The target is a nucleotidyltransferase from Bacillaceae: MMKAIASHEGGLTWQQAVKKVIRNVMVEYYRAVPSLRSPFYMLKLIETYRRLLHPHLFESPIHYYTVLAKITDHLLQFFTSGAEAQRSPLLLFAQATYRHGKGRGKTNVDIDFVYEEDGTYTMRKLLLEDAPSFVYHYAQIAPAACKQTFGFYPKKIEFCSLLTGERMVETTDTFQLILVT

The starting design is a 74-residue minibinder: MSWEEYIKKNFKDEEEYEKHFDIEMGKILGKAFKQLKERGYLENETLEETIKFIREEKGEEAVEEFLEVFYSED

Structure prediction before any mutation:
Amino acid sequence: MMKAIASHEGGLTWQQAVKKVIRNVMVEYYRAVPSLRSPFYMLKLIETYRRLLHPHLFESPIHYYTVLAKITDHLLQFFTSGAEAQRSPLLLFAQATYRHGKGRGKTNVDIDFVYEEDGTYTMRKLLLEDAPSFVYHYAQIAPAACKQTFGFYPKKIEFCSLLTGERMVETTDTFQLILVT
Amino acid sequence: MSWEEYIKKNFKDEEEYEKHFDIEMGKILGKAFKQLKERGYLENETLEETIKFIREEKGEEAVEEFLEVFYSED
Repeated sequence: MMKAIASHEGGLTWQQAVKKVIRNVMVEYYRAVPSLRSPFYMLKLIETYRRLLHPHLFESPIHYYTVLAKITDHLLQFFTSGAEAQRSPLLLFAQATYRHGKGRGKTNVDIDFVYEEDGTYTMRKLLLEDAPSFVYHYAQIAPAACKQTFGFYPKKIEFCSLLTGERMVETTDTFQLILVT
Repeated sequence: MSWEEYIKKNFKDEEEYEKHFDIEMGKILGKAFKQLKERGYLENETLEETIKFIREEKGEEAVEEFLEVFYSED
């Protein structure tokens, strides 16, 4: 077993620490029934789990507070307003496997959220950085990984930036599979 | 610059630093909850619980900043 340099904890980035906080918050948030999912409940969960954010993992004190403030605001906006509080995910922080082809191996794909509505499936992916290359690649493989692992093909992927509050929707365009030119 | 050096340079001690950022979080929460109210997603009981929680966790000054932003006209 590879021992991290435990005295250093330098193998943990601030993004990894934030992802752990988000995972804990959202798992507990969705354990509650929809009627209990309030902005106050979300705030309580964030205050509880932000203790996992060790401040010196961040570039500066200002960086720490900026990230914490933005995550708090954007989690409230993305998950506690309107219909967002009413829906529960079909998949929550699941892992799918994408097989590249016979004998080519496989890639694990992290699935943050999948929601089902009226027989269609929407993925939501949370972002902690501006990563257009990741977004492009993820959009190409994640729906197929879902199909291969869970048996359904998501029609949309929502990329939600926790740092900017922006939401970008990509359709998977299932008609592309019949090669309409 | 280390966190200890930053705090010593800008604040009397770590407690004053944390109080300052708790007050700034009050402003951020005020804006966030104002947006939720404008969209019709904020029950009065939820607001009351939130104010009580902010007071307990962050202090009266943070509540004052929260309310100033929450009730602002912009």

The site is mostly helical. It offers hydrophobic and aromatic target residues such as F40, L43, P61 and Y65, alongside charged ones such as E47, R50, R51 and D73. Every structure and binding outcome here is a computational prediction, not an assay result. Each candidate is compared with the parent sequence, meaning the best design so far, and every swap is in the binder.

## Positions 28, 41 and 53

Do I28→N, Y41→E and F53→D together weaken the interaction? Yes, it is predicted to weaken sharply. In the parent sequence, I28 rests against target A69, Y41 against target S81 and G82, and F53 against target F40, L43, K44 and E47. Making all three more polar plausibly strips away useful packing, but the candidate cannot be placed reliably on the target, and no single swap can be blamed.

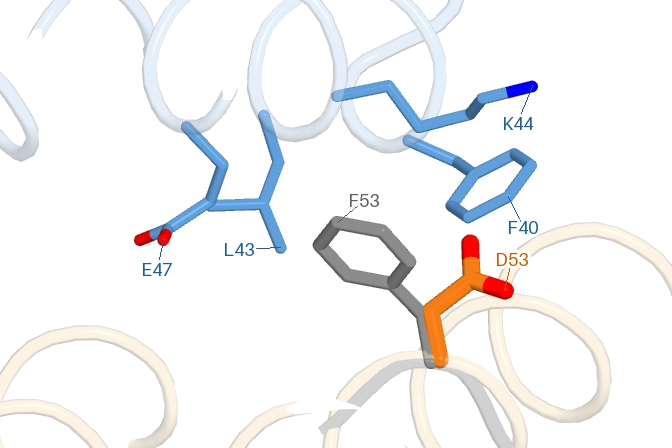
F53→D laid onto the parent's pose, with the old side chain in gray, the new one in orange and target F40, L43, K44 and E47 in blue. These views use one predicted model apiece and draw its polar contacts as dashes; the discussion ignores those that don't recur across predictions.

## Phenylalanine at 3

Can I order W3→F without worrying about losing binding? Yes, predicted binding holds steady. The smaller ring in helix 1 keeps target P55, S60 and P61 while letting go of H56 and Y64. Small packing gains along binder helix 2 may compensate. With no advantage to the swap, W3 stays.

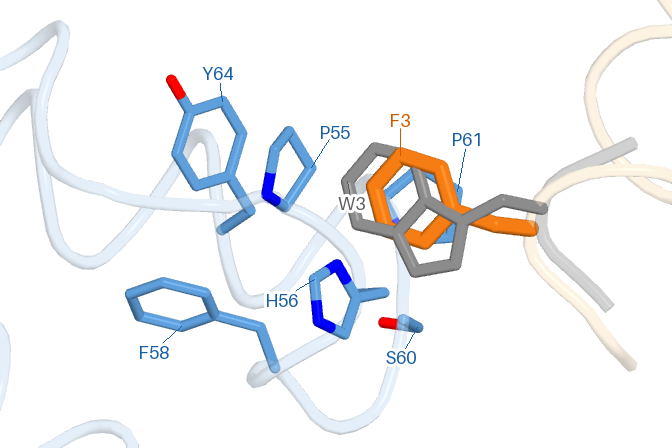
W3→F beside target P55, H56, F58, S60, P61 and Y64.

## Glutamate at 28

How does binding shift, if at all, with I28→E? The prediction shifts strongly upward. Both side chains sit on helix 2 against target A69, so the direct contact does not explain the gain. Nearby, binder F21 picks up target Y64 and L68, and target Y65 trades binder Y17 for E24, which may mean the helix seats better. E28 joins the parent sequence.

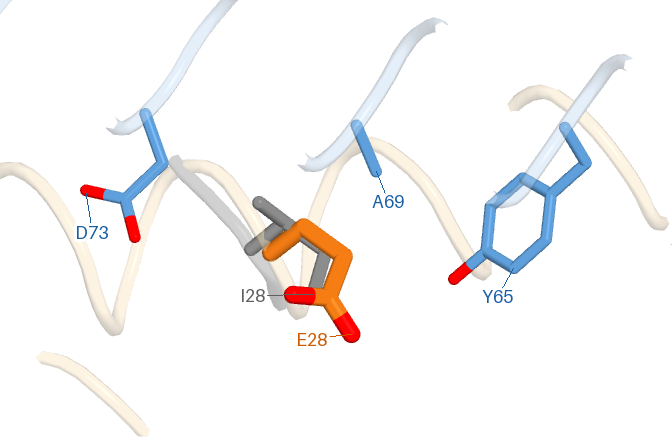
I28→E near target Y65, A69 and D73.

## Tyrosine at 29

Is binding gained or reduced with L29→Y? Gained, according to the prediction. Leucine at this helix 2 position reaches only target L43. Tyrosine keeps that contact, extends to target T72 and E47, and hydrogen bonds to E47. A ring with a polar tip seems well suited to a spot where greasy surface meets a charge. Binder E28 also gains a hydrogen bond to target Y65, and Y29 is carried forward.

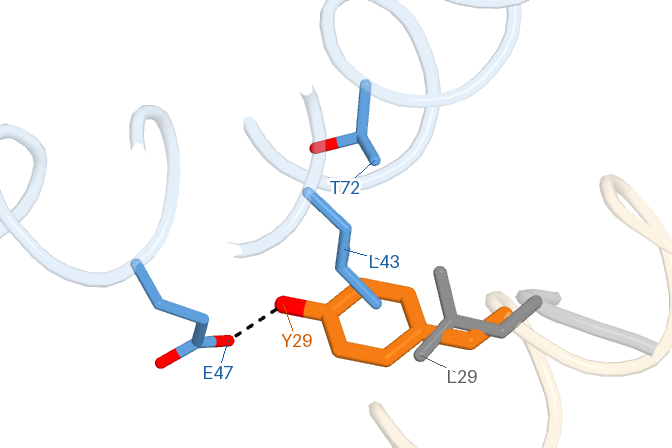
L29→Y among target L43, E47 and T72.

## Positions 28, 29 and 41

How do E28→I, Y29→L and Y41→E alter the interaction? The modelled interaction is greatly diminished. The first two swaps restore the starting residues, giving up the hydrogen bonds to target Y65 and E47 and some surrounding packing. In the binder's loop, E41 still touches target S81. Undoing two earlier gains probably accounts for the loss, though the effect of Y41→E is not isolated.

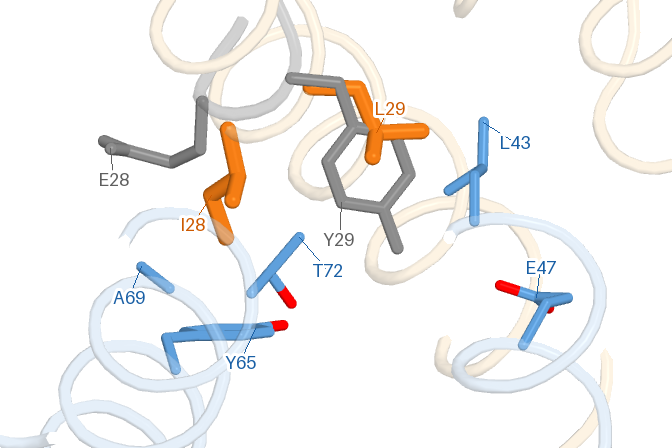
Y29→L and E28→I with target L43, E47, Y65, A69 and T72.

## Alanine at 29

Is Y29→A likely to make the binder stickier? No, it is predicted to be far less sticky. Alanine keeps none of tyrosine's contacts with target L43, E47 and T72, and binder E28 loses its hydrogen bond to target Y65. Together with the leucine comparison, this suggests that position 29 rewards reach, and perhaps hydrogen bonding too. Y29 stays.

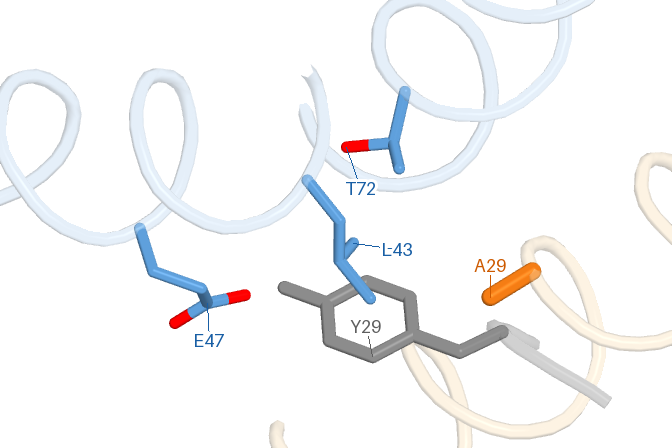
Y29→A facing target L43, E47 and T72.

## Arginine at 35

Does Q35→R weaken the interaction? No, the computed interaction is essentially unaffected. Glutamine on helix 2 only grazes target D73 and Q77, whereas arginine forms a salt bridge with D73 and leans on Q77. The cost of ordering a flexible side chain and shedding its water may cancel that benefit. The parent sequence keeps Q35.

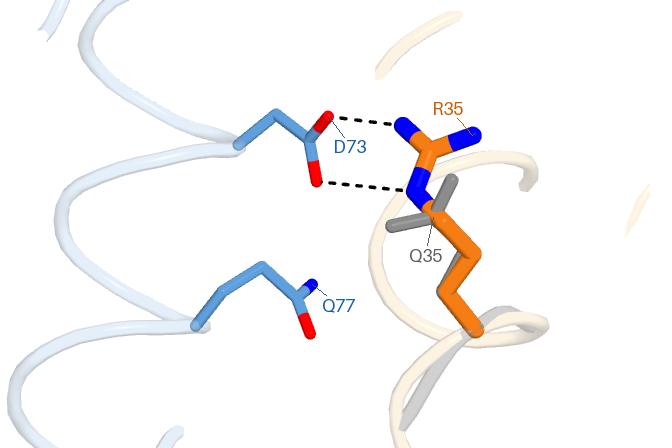
Q35→R next to target D73 and Q77.

## Positions 10, 21 and 49

Can I order N10→Y, F21→D and E49→Q together without losing binding? Yes, binding is expected to improve. On helix 2, F21 lies against target Y64, Y65 and L68. Aspartate instead forms salt bridges with target R50 and R51 and hydrogen bonds to Y65, a sensible match for this positive patch. Y10 reaches target P61 where asparagine has no lasting contact, and Q49 touches target F40 just as glutamate does.

The binder also shifts, with its W3 giving up some packing while its Y6 and F11 gain some. No swap can take sole credit, and all three enter the parent sequence.

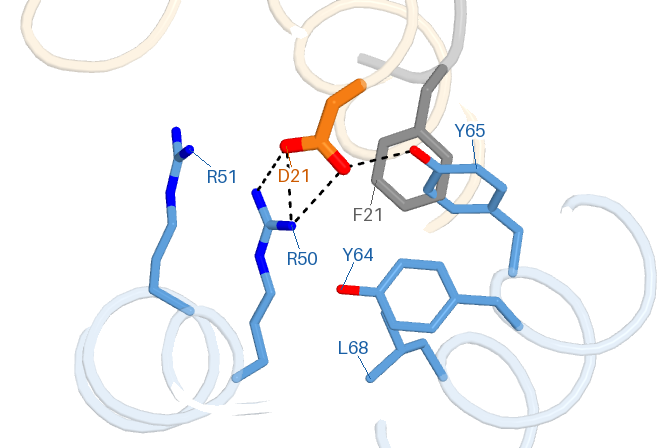
F21→D with target R50, R51, Y64, Y65 and L68.

## Tyrosine at 53

Which way does binding move, if at all, with F53→Y? In the prediction, it hardly moves. Either ring on helix 3 lies against target F40, L43, K44 and E47, and the added hydroxyl finds no hydrogen bond on the target. The ring itself appears to do the work, and F53 remains.

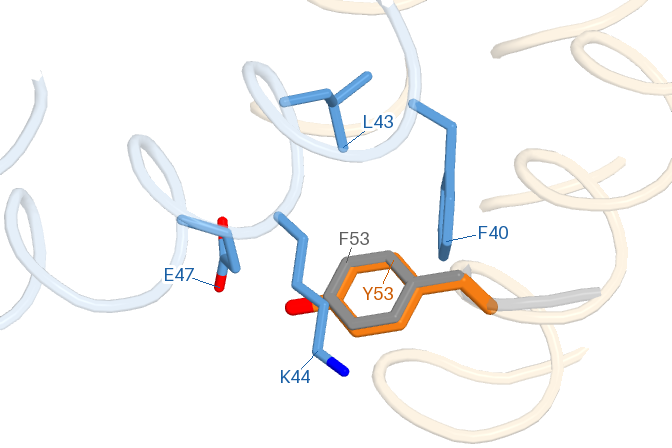
F53→Y against target F40, L43, K44 and E47.

## Positions 20, 25 and 46

Is binding gained or reduced with H20→L, M25→Y and T46→F? Predicted binding is much reduced. On helix 3, F46 keeps target P39 and F40 and adds L43 and L76. On helix 2, however, L20 loses target Y65, and Y25 only brushes the surface where methionine nestles against target R50, Y65 and L68. Binder Y29 also loses its hydrogen bond to target E47. These losses seem to outweigh the new packing, whichever swap causes them.

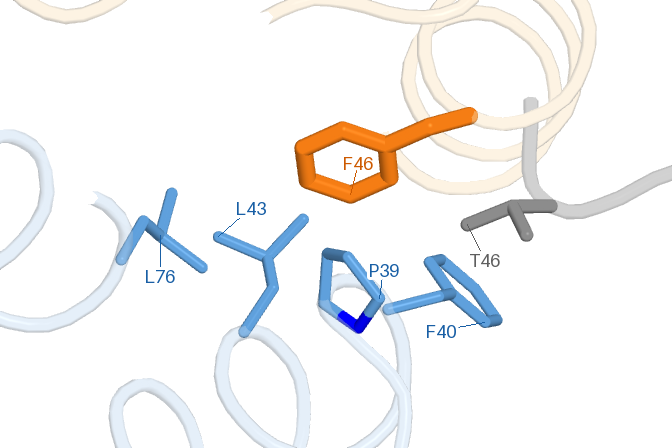
T46→F beside target P39, F40, L43 and L76.

## Positions 3, 21 and 25

What do W3→L, D21→Q and M25→W do to the interaction? They are predicted to diminish it severely. L3 only skims target P55 and H56, where tryptophan makes steady contact. Q21 keeps the hydrogen bond to target Y65 but loses the salt bridges to R50 and R51. W25 retains methionine's partners and adds target Y64. The lost charge is a plausible culprit, though the swaps cannot be separated, and none is kept.

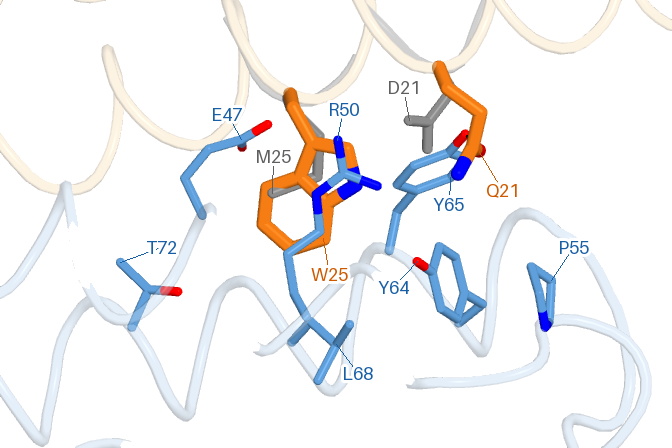
M25→W and D21→Q amid target residues including R50, Y64, Y65 and L68.

## Position 3 revisited

Is W3→F likely to make the current parent sequence stickier? No, predicted binding is about the same. Phenylalanine holds on to target P55 but not H56, and binder F11 and L36 lose a little packing. As before, a smaller aromatic ring seems sufficient without being an improvement, so W3 stays.

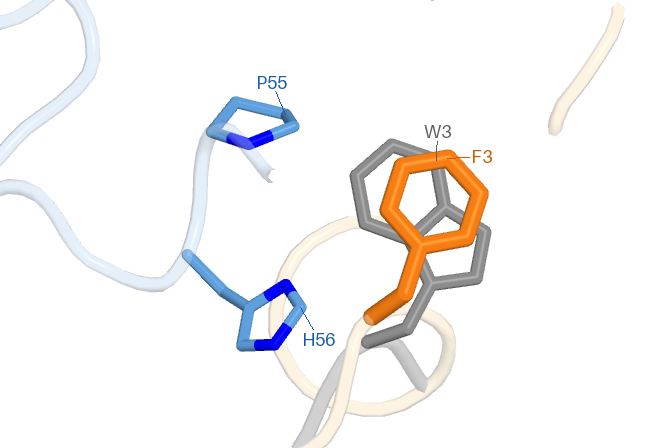
W3→F beside target P55 and H56.

## Methionine at 24

Does E24→M weaken the interaction? No, the modelled interaction barely changes. Both side chains extend from helix 2 to lie against target Y65, which suggests that this contact does not need a negative charge. Binder A32 slips away from target T72 and D73 at no evident cost. The parent sequence retains E24.

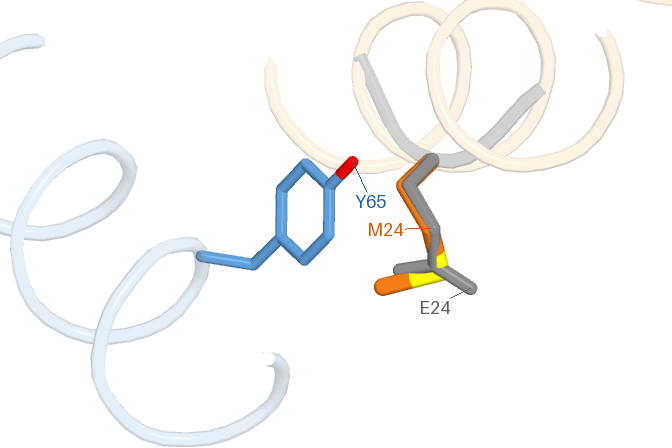
E24→M alongside target Y65.

## Position 35 revisited

Can I order Q35→R on the current parent sequence without losing binding? Yes, binding is expected to hold steady. Glutamine now touches target D73, and arginine adds a salt bridge to it, while binder A32 loses target T72 and D73. Once again the extra charge pair brings no net gain, and the swap is set aside.

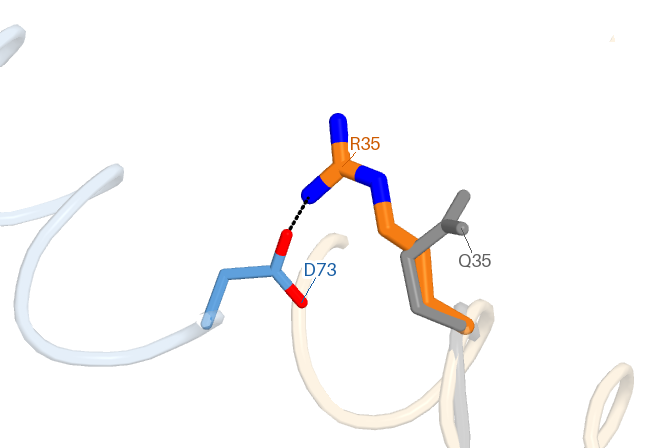
Q35→R next to target D73.

## Alanine at 39

How does binding shift, if at all, with R39→A? It is predicted to stay roughly level. Arginine on helix 2 forms a salt bridge with target D73 and a hydrogen bond with Q77, and alanine loses both. Like the swaps at position 35, this suggests that polar contacts in this corner contribute little. R39 stays by default.

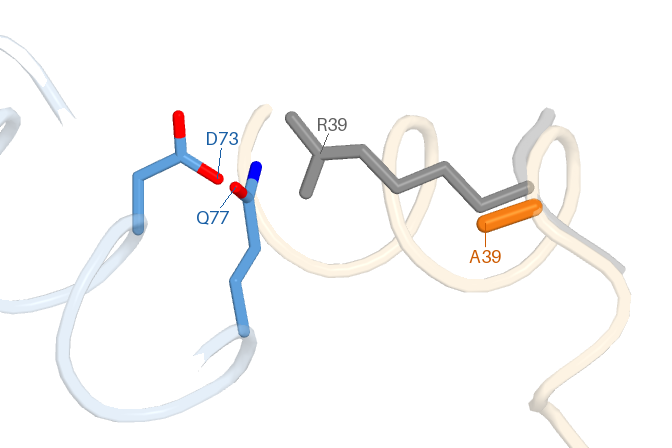
R39→A near target D73 and Q77.

## Aspartate at 24

Is binding gained or reduced with E24→D? Reduced, and by a large predicted margin. Aspartate keeps the charge but is one carbon shorter, and it scarcely reaches target Y65. The binder shifts: its W3 loses target H56, and its Y6 loses target P55 and H56. A new salt bridge from binder E57 to target K44 does not rescue it. Since methionine is tolerated here, length appears to matter more than charge, and E24 stays.

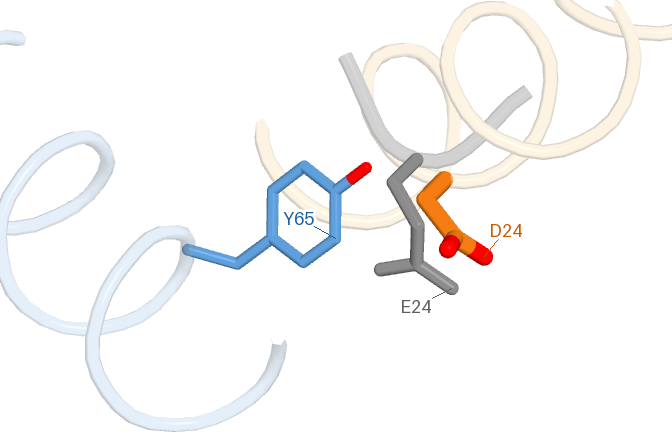
E24→D alongside target Y65.

## Positions 24, 35 and 53

How do E24→Q, Q35→L and F53→N alter the interaction? The computed interaction is diminished. Q24 still lies against target Y65, and L35 drifts to the edge of target D73. N53 loses the ring's whole footprint on target F40, L43, K44 and E47. That is the likeliest cause, although it is not tested alone and helix 2 also loses some packing on target Y65 and L43. The parent sequence stands.

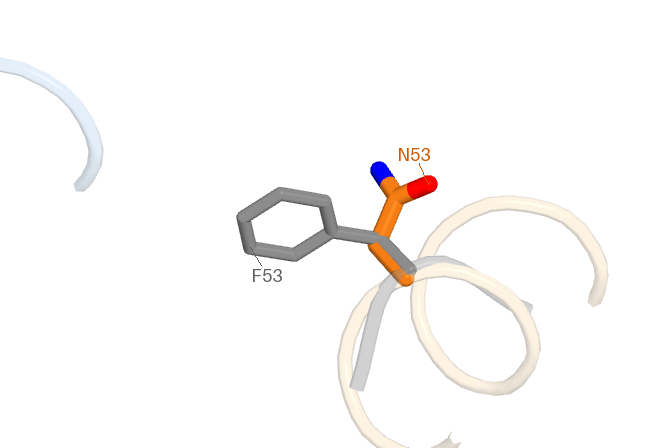
F53→N with the old binder laid onto the new pose, where no target residue is close enough to be drawn.

## What this target wants

The best design carries N10→Y, F21→D, I28→E, L29→Y and E49→Q. Its interface is modelled with confidence, and it is predicted to bind far better than the start: MSWEEYIKKYFKDEEEYEKHDDIEMGKEYGKAFKQLKERGYLENETLEQTIKFIREEKGEEAVEEFLEVFYSED

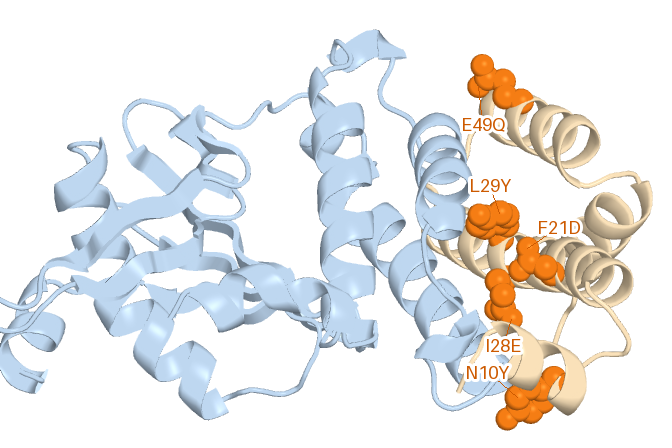
The final complex, with the target in pale blue, the binder in pale orange and side chains that differ from the start as orange spheres.

The predictions favor an interface centered on binder helix 2. The clearest single gains come from glutamate at 28 and from tyrosine at 29, which spans target L43, E47 and T72. Position 24 appears to need a side chain long enough to reach target Y65. Aspartate at 21, facing target R50 and R51, and methionine at 25 also look favorable, though that evidence comes only from combined swaps.

On either side, the predictions favor aromatic packing: tryptophan or phenylalanine at 3 near target P55, and phenylalanine or tyrosine at 53 over target F40 and L43. Tyrosine at 10 may help at target P61. Salt bridges from 35 or 39 to target D73 make little predicted difference.

The changes most clearly disfavored are shortening 29 to alanine and 24 to aspartate. Small polar residues at 53, bulky rings at 25 and glutamate at 41 also deserve caution, since they appear only in combinations predicted to bind worse.